# Editing a minibinder against a STAS domain-containing protein

Target, a STAS domain-containing protein: MALQITYSAGVYEINGMLISKNGNTLKSHIEALMECSKGIVLSLNKVLEIDGEAVKSIMSLYEKARRNDKMFYIIGMKNKKVSEKFSSLNLNDILL

Starting binder: PSAAEEVINSQIERAGLEVTPEIKEAAKRFVESVTADEFFDAMREATKSRENMREFIEFILAN

Folding the sequences together gives this model.
Amino acid sequence: MALQITYSAGVYEINGMLISKNGNTLKSHIEALMECSKGIVLSLNKVLEIDGEAVKSIMSLYEKARRNDKMFYIIGMKNKKVSEKFSSLNLNDILL
Amino acid sequence: PSAAEEVINSQIERAGLEVTPEIKEAAKRFVESVTADEFFDAMREATKSRENMREFIEFILAN
Repeated sequence: MALQITYSAGVYEINGMLISKNGNTLKSHIEALMECSKGIVLSLNKVLEIDGEAVKSIMSLYEKARRNDKMFYIIGMKNKKVSEKFSSLNLNDILL
Repeated sequence: PSAAEEVINSQIERAGLEVTPEIKEAAKRFVESVTADEFFDAMREATKSRENMREFIEFILAN
């Protein structure tokens, strides 16, 4: 299970496999950071594989950010694996 | 480009405005010059309307 997270200036870049097994770890990490920031940029451009459970974890973060008046951007439209998964769940409008 | 630059470029496109090479370079300079909080404040205001996005573009081009 190879998941790498890098951070710079409010931007989280996800590398590797983003699947249900590691989606809760990402969720907990971002939730903690959201408390002290005005927003988060989550880039999925370098994700190699993604499943529906991981997308649902990301959308849970998105909705929490909205409830707490935080900006939450998800980058991934140019990654076909990511865009197809979001589209299959009718969430393509969320991706940038 | 960085993910923050991609946010700017994508939001300009969603507002129905063109992203020129000059704008891409200005967005890069903006991202490199601001804190994360300043970035998110700017994006919140810019995305409220097409007119606000035009004002944002003018601002970053002038810097």

All structures and effects on binding described here were computed, not measured in a laboratory.

Candidate 1. Against the starting binder, the p.Ala3Pro and p.Gln11Val variant won on predicted affinity. In binder helix 1, Pro3 kept alanine's contact with target Val11 and also reached target Ser43, while the binder's own Val11 only grazed target Tyr73, where glutamine had packed. Binder Ala36 also met target Ala9. Proline often suits the start of a helix, but neither edit was tried alone. This candidate became the template, the best design so far and the basis for further edits.

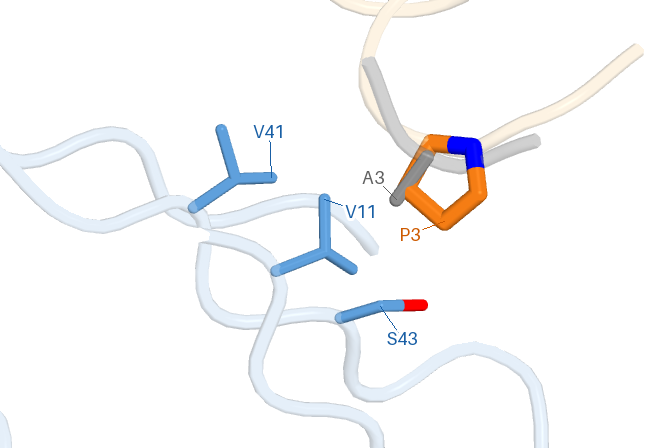
The p.Ala3Pro edit, with the old side chain in gray, the new one in orange, and target Val11, Val41 and Ser43 in blue. The close-ups each come from a single predicted structure, whose polar contacts are dashed; the text counts only contacts that most of the models share.

Candidate 2. With p.Phe40Leu and p.Arg44Tyr in helix 3, the design was predicted to be a much weaker binder than the template. Phe40 had lain across target Lys38, Gly39, Ile40, Val41, Met71 and Tyr73, whereas leucine reached only Met71. Tyr44 also touched Met71, but lacked arginine's salt bridge and backbone hydrogen bond to target Asp69. Helix 1 lost some packing too. New contacts from binder Val11 and Thr47 apparently could not compensate, and both edits were dropped.

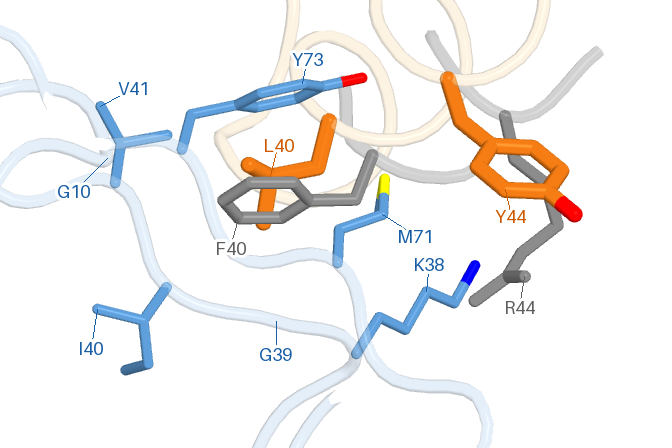
The p.Phe40Leu and p.Arg44Tyr edits, with target residues including Lys38, Val41, Met71 and Tyr73.

Candidate 3. Together, p.Val7Ile and p.Arg14Asn in helix 1 greatly impaired predicted binding. Ile7 kept valine's contacts with target Val41, Tyr73 and Ile75 and added Leu96. Arg14 had hydrogen-bonded to the backbone of target Asp93 and Leu95 and rested on Leu96, but Asn14, probably too short, found no lasting partner. Binder Pro3 and Glu6 also lost contacts. The template stayed as it was.

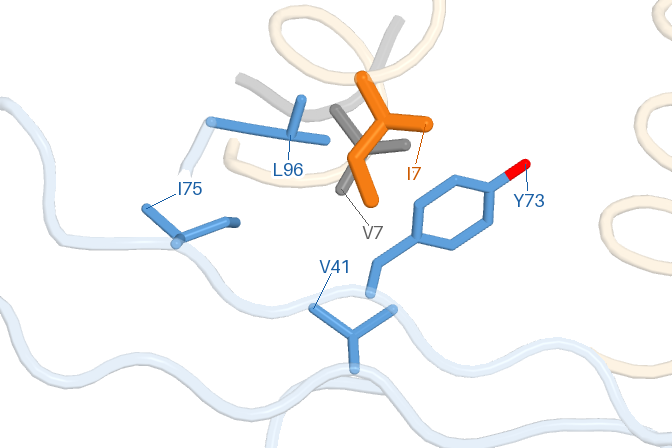
The p.Val7Ile edit beside target Val41, Tyr73, Ile75 and Leu96.

Candidate 4. Against the template, the p.Asp37His and p.Asp41Pro variant lost on modelled affinity. Both helix 3 aspartates had leaned on target Lys38, with Asp41 forming a salt bridge. His37 scarcely reached that lysine, and Pro41 touched it without pairing with its charge. A proline within the helix may also have strained the backbone. Neither edit was kept.

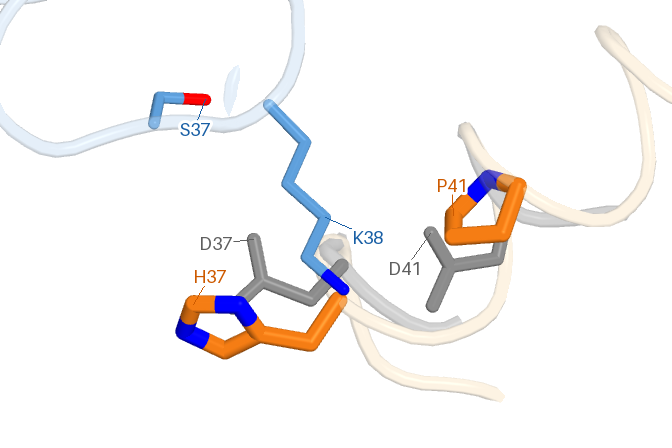
The p.Asp37His and p.Asp41Pro edits near target Ser37 and Lys38.

Candidate 5. The variant carrying p.Glu6Asn and p.Asp41Asn was computed to be a far weaker binder than the template. In helix 1, Glu6 had hydrogen-bonded to target Asn45 and packed against Ile75, while the shorter Asn6 merely brushed Ile75. Binder Asn41 stayed against target Lys38 but, being neutral, lost the salt bridge. Binder Pro3 also left target Ser43. Either edit could have been responsible, and both were discarded.

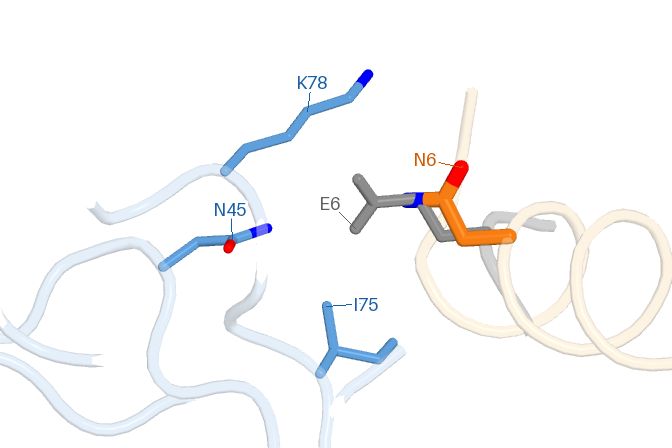
The p.Glu6Asn edit with target Asn45, Ile75 and Lys78.

Candidate 6. The pair p.Glu6Lys and p.Asp37Tyr was predicted to impair binding severely. Binder Lys6 gave up glutamate's contacts and put a positive charge near target Lys78, a likely source of repulsion. Tyr37 kept the packing against target Lys38 and added a hydrogen bond to it, but binder Pro3, Arg14 and Ala36 all lost packing. The template was retained.

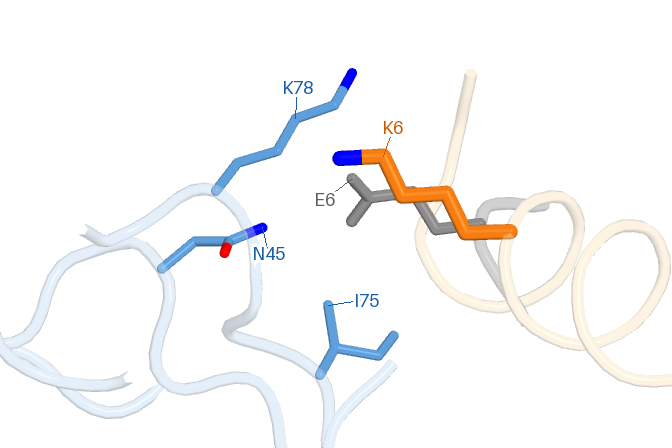
The p.Glu6Lys edit with target Asn45, Ile75 and Lys78.

Candidate 7. Against the template, the p.Pro3Arg, p.Val7Tyr and p.Asp41Ser variant lost heavily on predicted affinity. It could not be placed reliably on the target, so its contacts were unknown. Binder Pro3 and Val7 had sat against the target's strands, where much larger side chains may not have fitted, and serine lacked the charge that had paired with target Lys38. All three edits were abandoned.

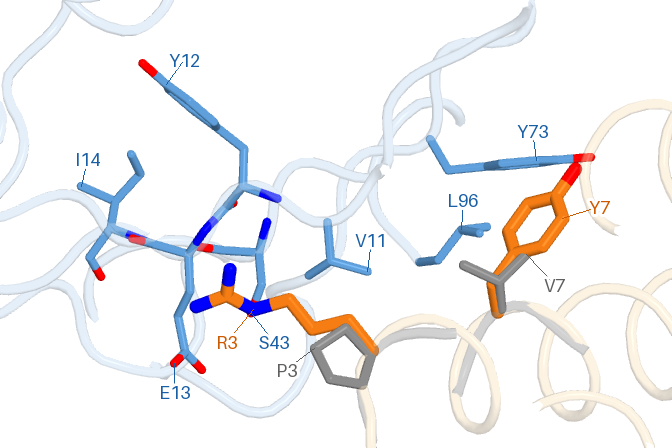
The p.Val7Tyr and p.Pro3Arg edits laid onto the earlier design's pose, with target residues including Val11, Glu13, Ser43, Tyr73 and Leu96.

Candidate 8. With p.Val11Lys, p.Thr47Glu and p.Arg50Lys, the design was predicted to be a stronger binder than the template. Binder Val11 and Thr47 had only skimmed the target. Lys11 now lay against target Tyr73 and Leu96, plausibly using its long hydrocarbon stem, while Glu47 in helix 3 packed against Tyr73 and hydrogen-bonded to it. Position 50, in helix 4, had no stable contact before or after. This candidate became the template.

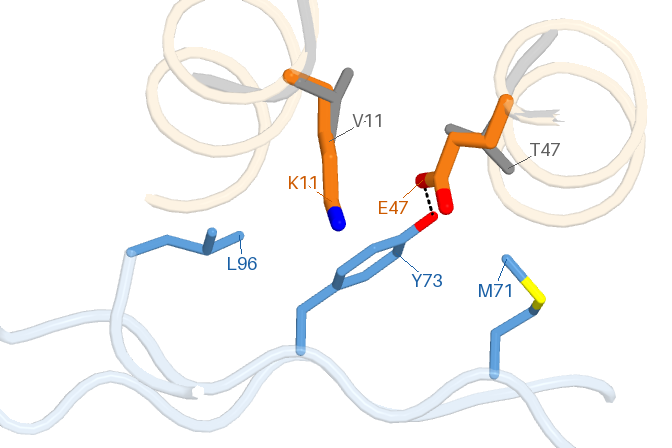
The p.Thr47Glu and p.Val11Lys edits around target Met71, Tyr73 and Leu96.

Candidate 9. On its own, p.Lys11Tyr impaired modelled binding. Tyrosine met target Tyr73 and Leu96 as lysine had, and binder Asp37 even gained a hydrogen bond to the backbone of target Lys38. The contacts did not explain the decline. Lys11 stayed in the template.

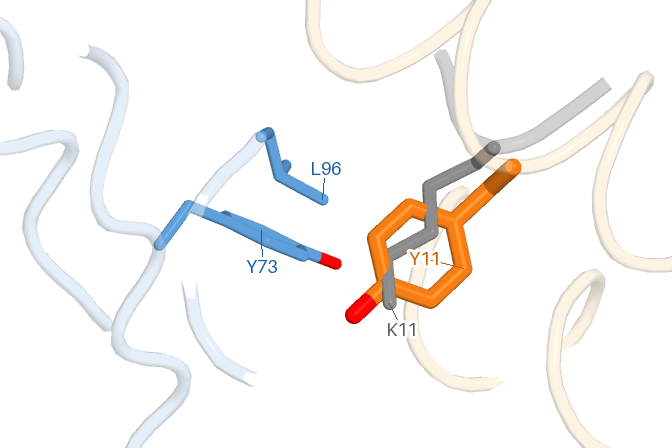
The p.Lys11Tyr edit beside target Tyr73 and Leu96.

Candidate 10. Against the template, the p.Lys11Ala and p.Glu47Asp variant lost by a wide margin on computed affinity. Binder Ala11 no longer reached target Tyr73 or Leu96, and Asp47 kept the hydrogen bond to Tyr73 without glutamate's packing. Binder Arg14 also lost its bond to the backbone of target Leu95, though Arg44 gained packing against target Asp69. Side-chain length seemed to matter around Tyr73, and neither edit was adopted.

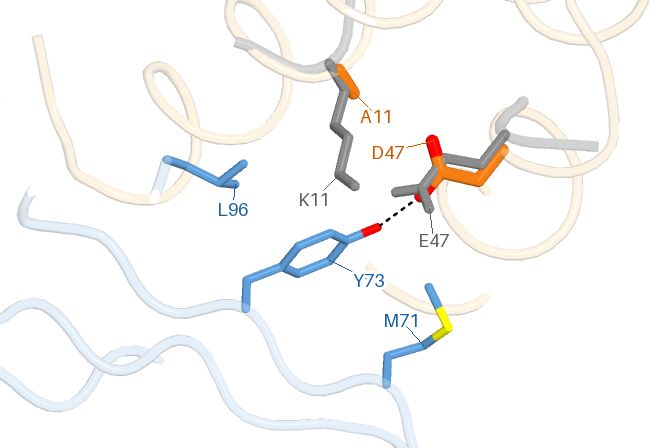
The p.Glu47Asp and p.Lys11Ala edits around target Met71, Tyr73 and Leu96.

Candidate 11. The variant carrying p.Glu6Asp and p.Met43Ile was expected to be a much weaker binder. Asp6 preserved the packing with target Ile75 and the salt bridge to Lys78 that Glu6 made in this template, but lost the hydrogen bond to Asn45, suggesting that charge could not substitute for reach. In helix 3, Ile43 sat more firmly against target Met71 and Tyr73 than methionine had, yet binder Lys11 and Glu47 lost packing. The template was unchanged.

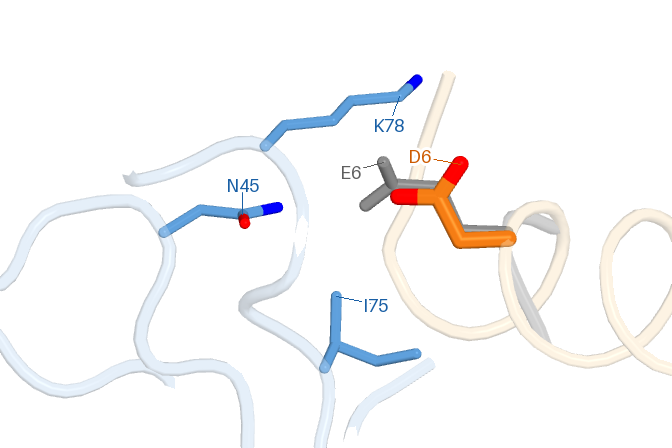
The p.Glu6Asp edit with target Asn45, Ile75 and Lys78.

Candidate 12. Together, p.Val7Phe and p.Asp37Glu sharply impaired predicted binding. Like valine, Phe7 touched target Val41, Tyr73, Ile75 and Leu96, and Glu37 added a salt bridge to target Lys38. However, binder Pro3, Glu6 and Phe40 lost their packing against target Ser43, Ile75 and Lys38, respectively. The bulky ring may have pushed the surfaces apart. Both edits were dropped.

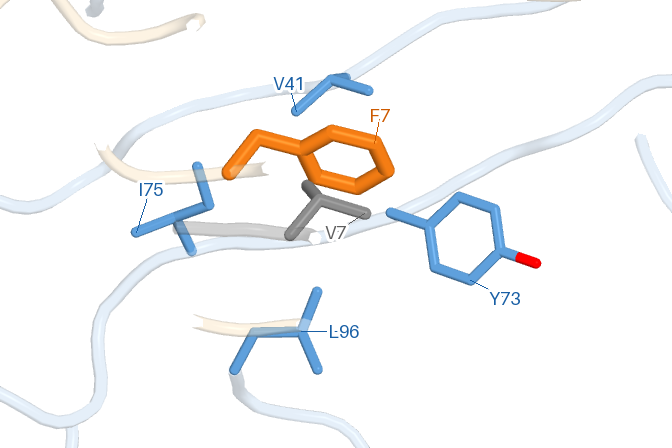
The p.Val7Phe edit beside target Val41, Tyr73, Ile75 and Leu96.

Candidate 13. Against the template, the p.Arg44Thr variant lost on predicted affinity. The short, neutral threonine gave up both the salt bridge and the backbone hydrogen bond to Asp69, in a target loop, and hardly reached target Met71. As a lone edit, this suggested that arginine's length and charge suited the site. Arg44 was retained.

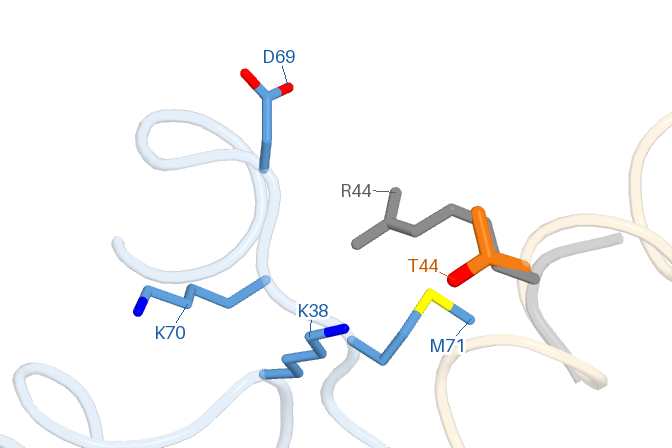
The p.Arg44Thr edit with target Lys38, Asp69, Lys70 and Met71.

Candidate 14. As a variant of the template, p.Ala4Lys was predicted to be a stronger binder. In helix 1, alanine had only grazed target Val11. Lysine packed against target Ala9 and Val11 and hydrogen-bonded to the Ala9 backbone, probably because it was long enough to reach that loop. Binder Asp37 also gained a bond to the backbone of target Lys38. The edit entered the template.

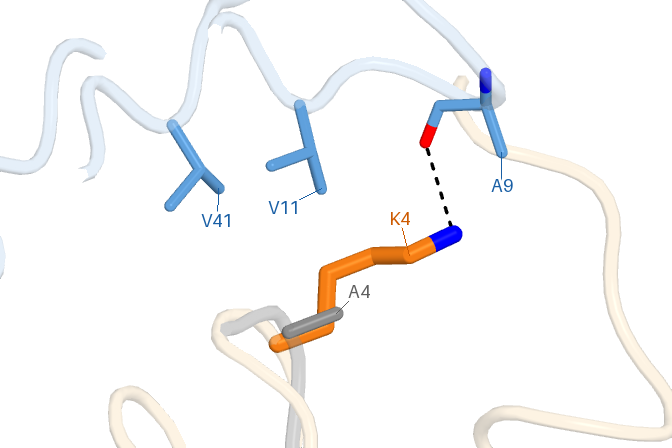
The p.Ala4Lys edit near target Ala9, Val11 and Val41.

Candidate 15. The reversion p.Lys50Arg made essentially no difference to modelled binding. Neither side chain made lasting contact with the target from helix 4, so the gain in candidate 8 probably came from binder position 11, 47 or both. The template kept Lys50.

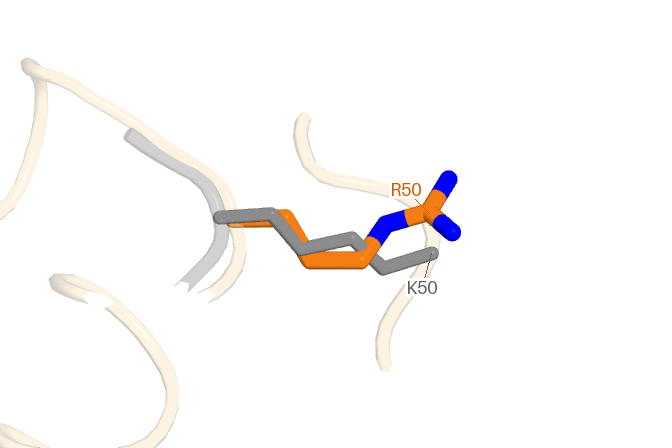
The p.Lys50Arg edit, with no target residue close enough to be drawn.

Candidate 16. Against the template, the p.Phe39Tyr and p.Phe40Val variant lost heavily on predicted affinity. In binder helix 3, Phe39 had only skimmed target Val41 and Tyr73, while Tyr39 rested against target Met71. Binder Val40 still met target Lys38 and Met71 but no longer covered Gly39, Ile40, Val41 or Tyr73. Binder Ala36 also left target Ala9, and Asp37 lost its bond to the backbone of target Lys38. As in candidate 2, a smaller side chain at position 40 seemed unable to replace the broad aromatic ring, though it was never tried alone. Neither edit was kept.

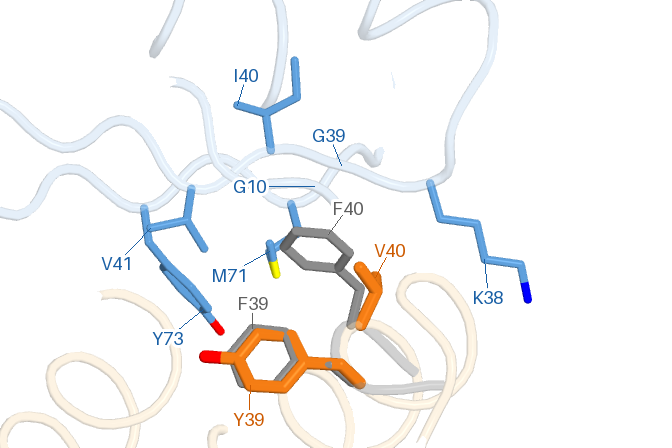
The p.Phe40Val and p.Phe39Tyr edits, with target residues including Lys38, Val41, Met71 and Tyr73.

Candidate 14 was the best design overall. It carried p.Ala3Pro, p.Ala4Lys, p.Gln11Lys, p.Thr47Glu and p.Arg50Lys, had a confidently modelled interface, and was predicted to bind far better than the starting binder.

Final binder: PSPKEEVINSKIERAGLEVTPEIKEAAKRFVESVTADEFFDAMREAEKSKENMREFIEFILAN

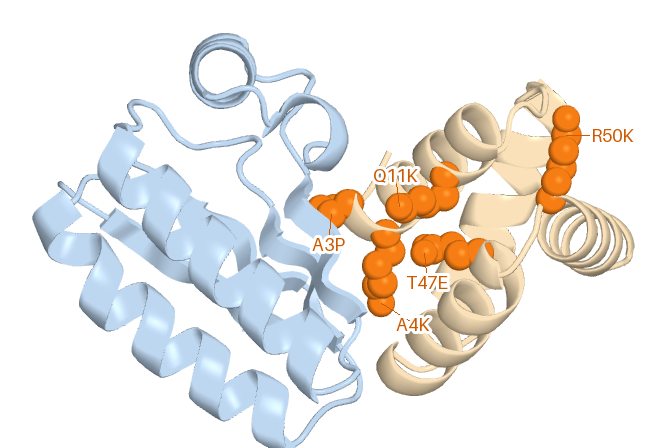
The whole final complex, with the target in pale blue, the binder in pale orange and the side chains that differ from the start as orange spheres.

The predictions favored a binder whose helices 1 and 3 covered the target's strand residues Val41, Met71, Tyr73 and Ile75. At the centre, they preferred a compact valine at binder position 7 and a broad phenylalanine at 40, although these were only changed alongside other residues.

Around that centre, they mostly favored long, charged side chains: binder Lys4 for target Ala9, Glu6 for Asn45, Lys11 and Glu47 for Tyr73, Arg14 for the backbone of Asp93 and Leu95, and Arg44 for Asp69. Binder Asp41 supplied an acid for target Lys38. Single edits supported Lys4, Lys11 and Arg44, while the other preferences, and that for Pro3, were inferred from combined edits. The predictions argued against extra bulk at binder position 7, a smaller side chain at 40, tyrosine at 11, a positive charge at 6, loss of the acid at 41, and shortening the long side chains around the edge.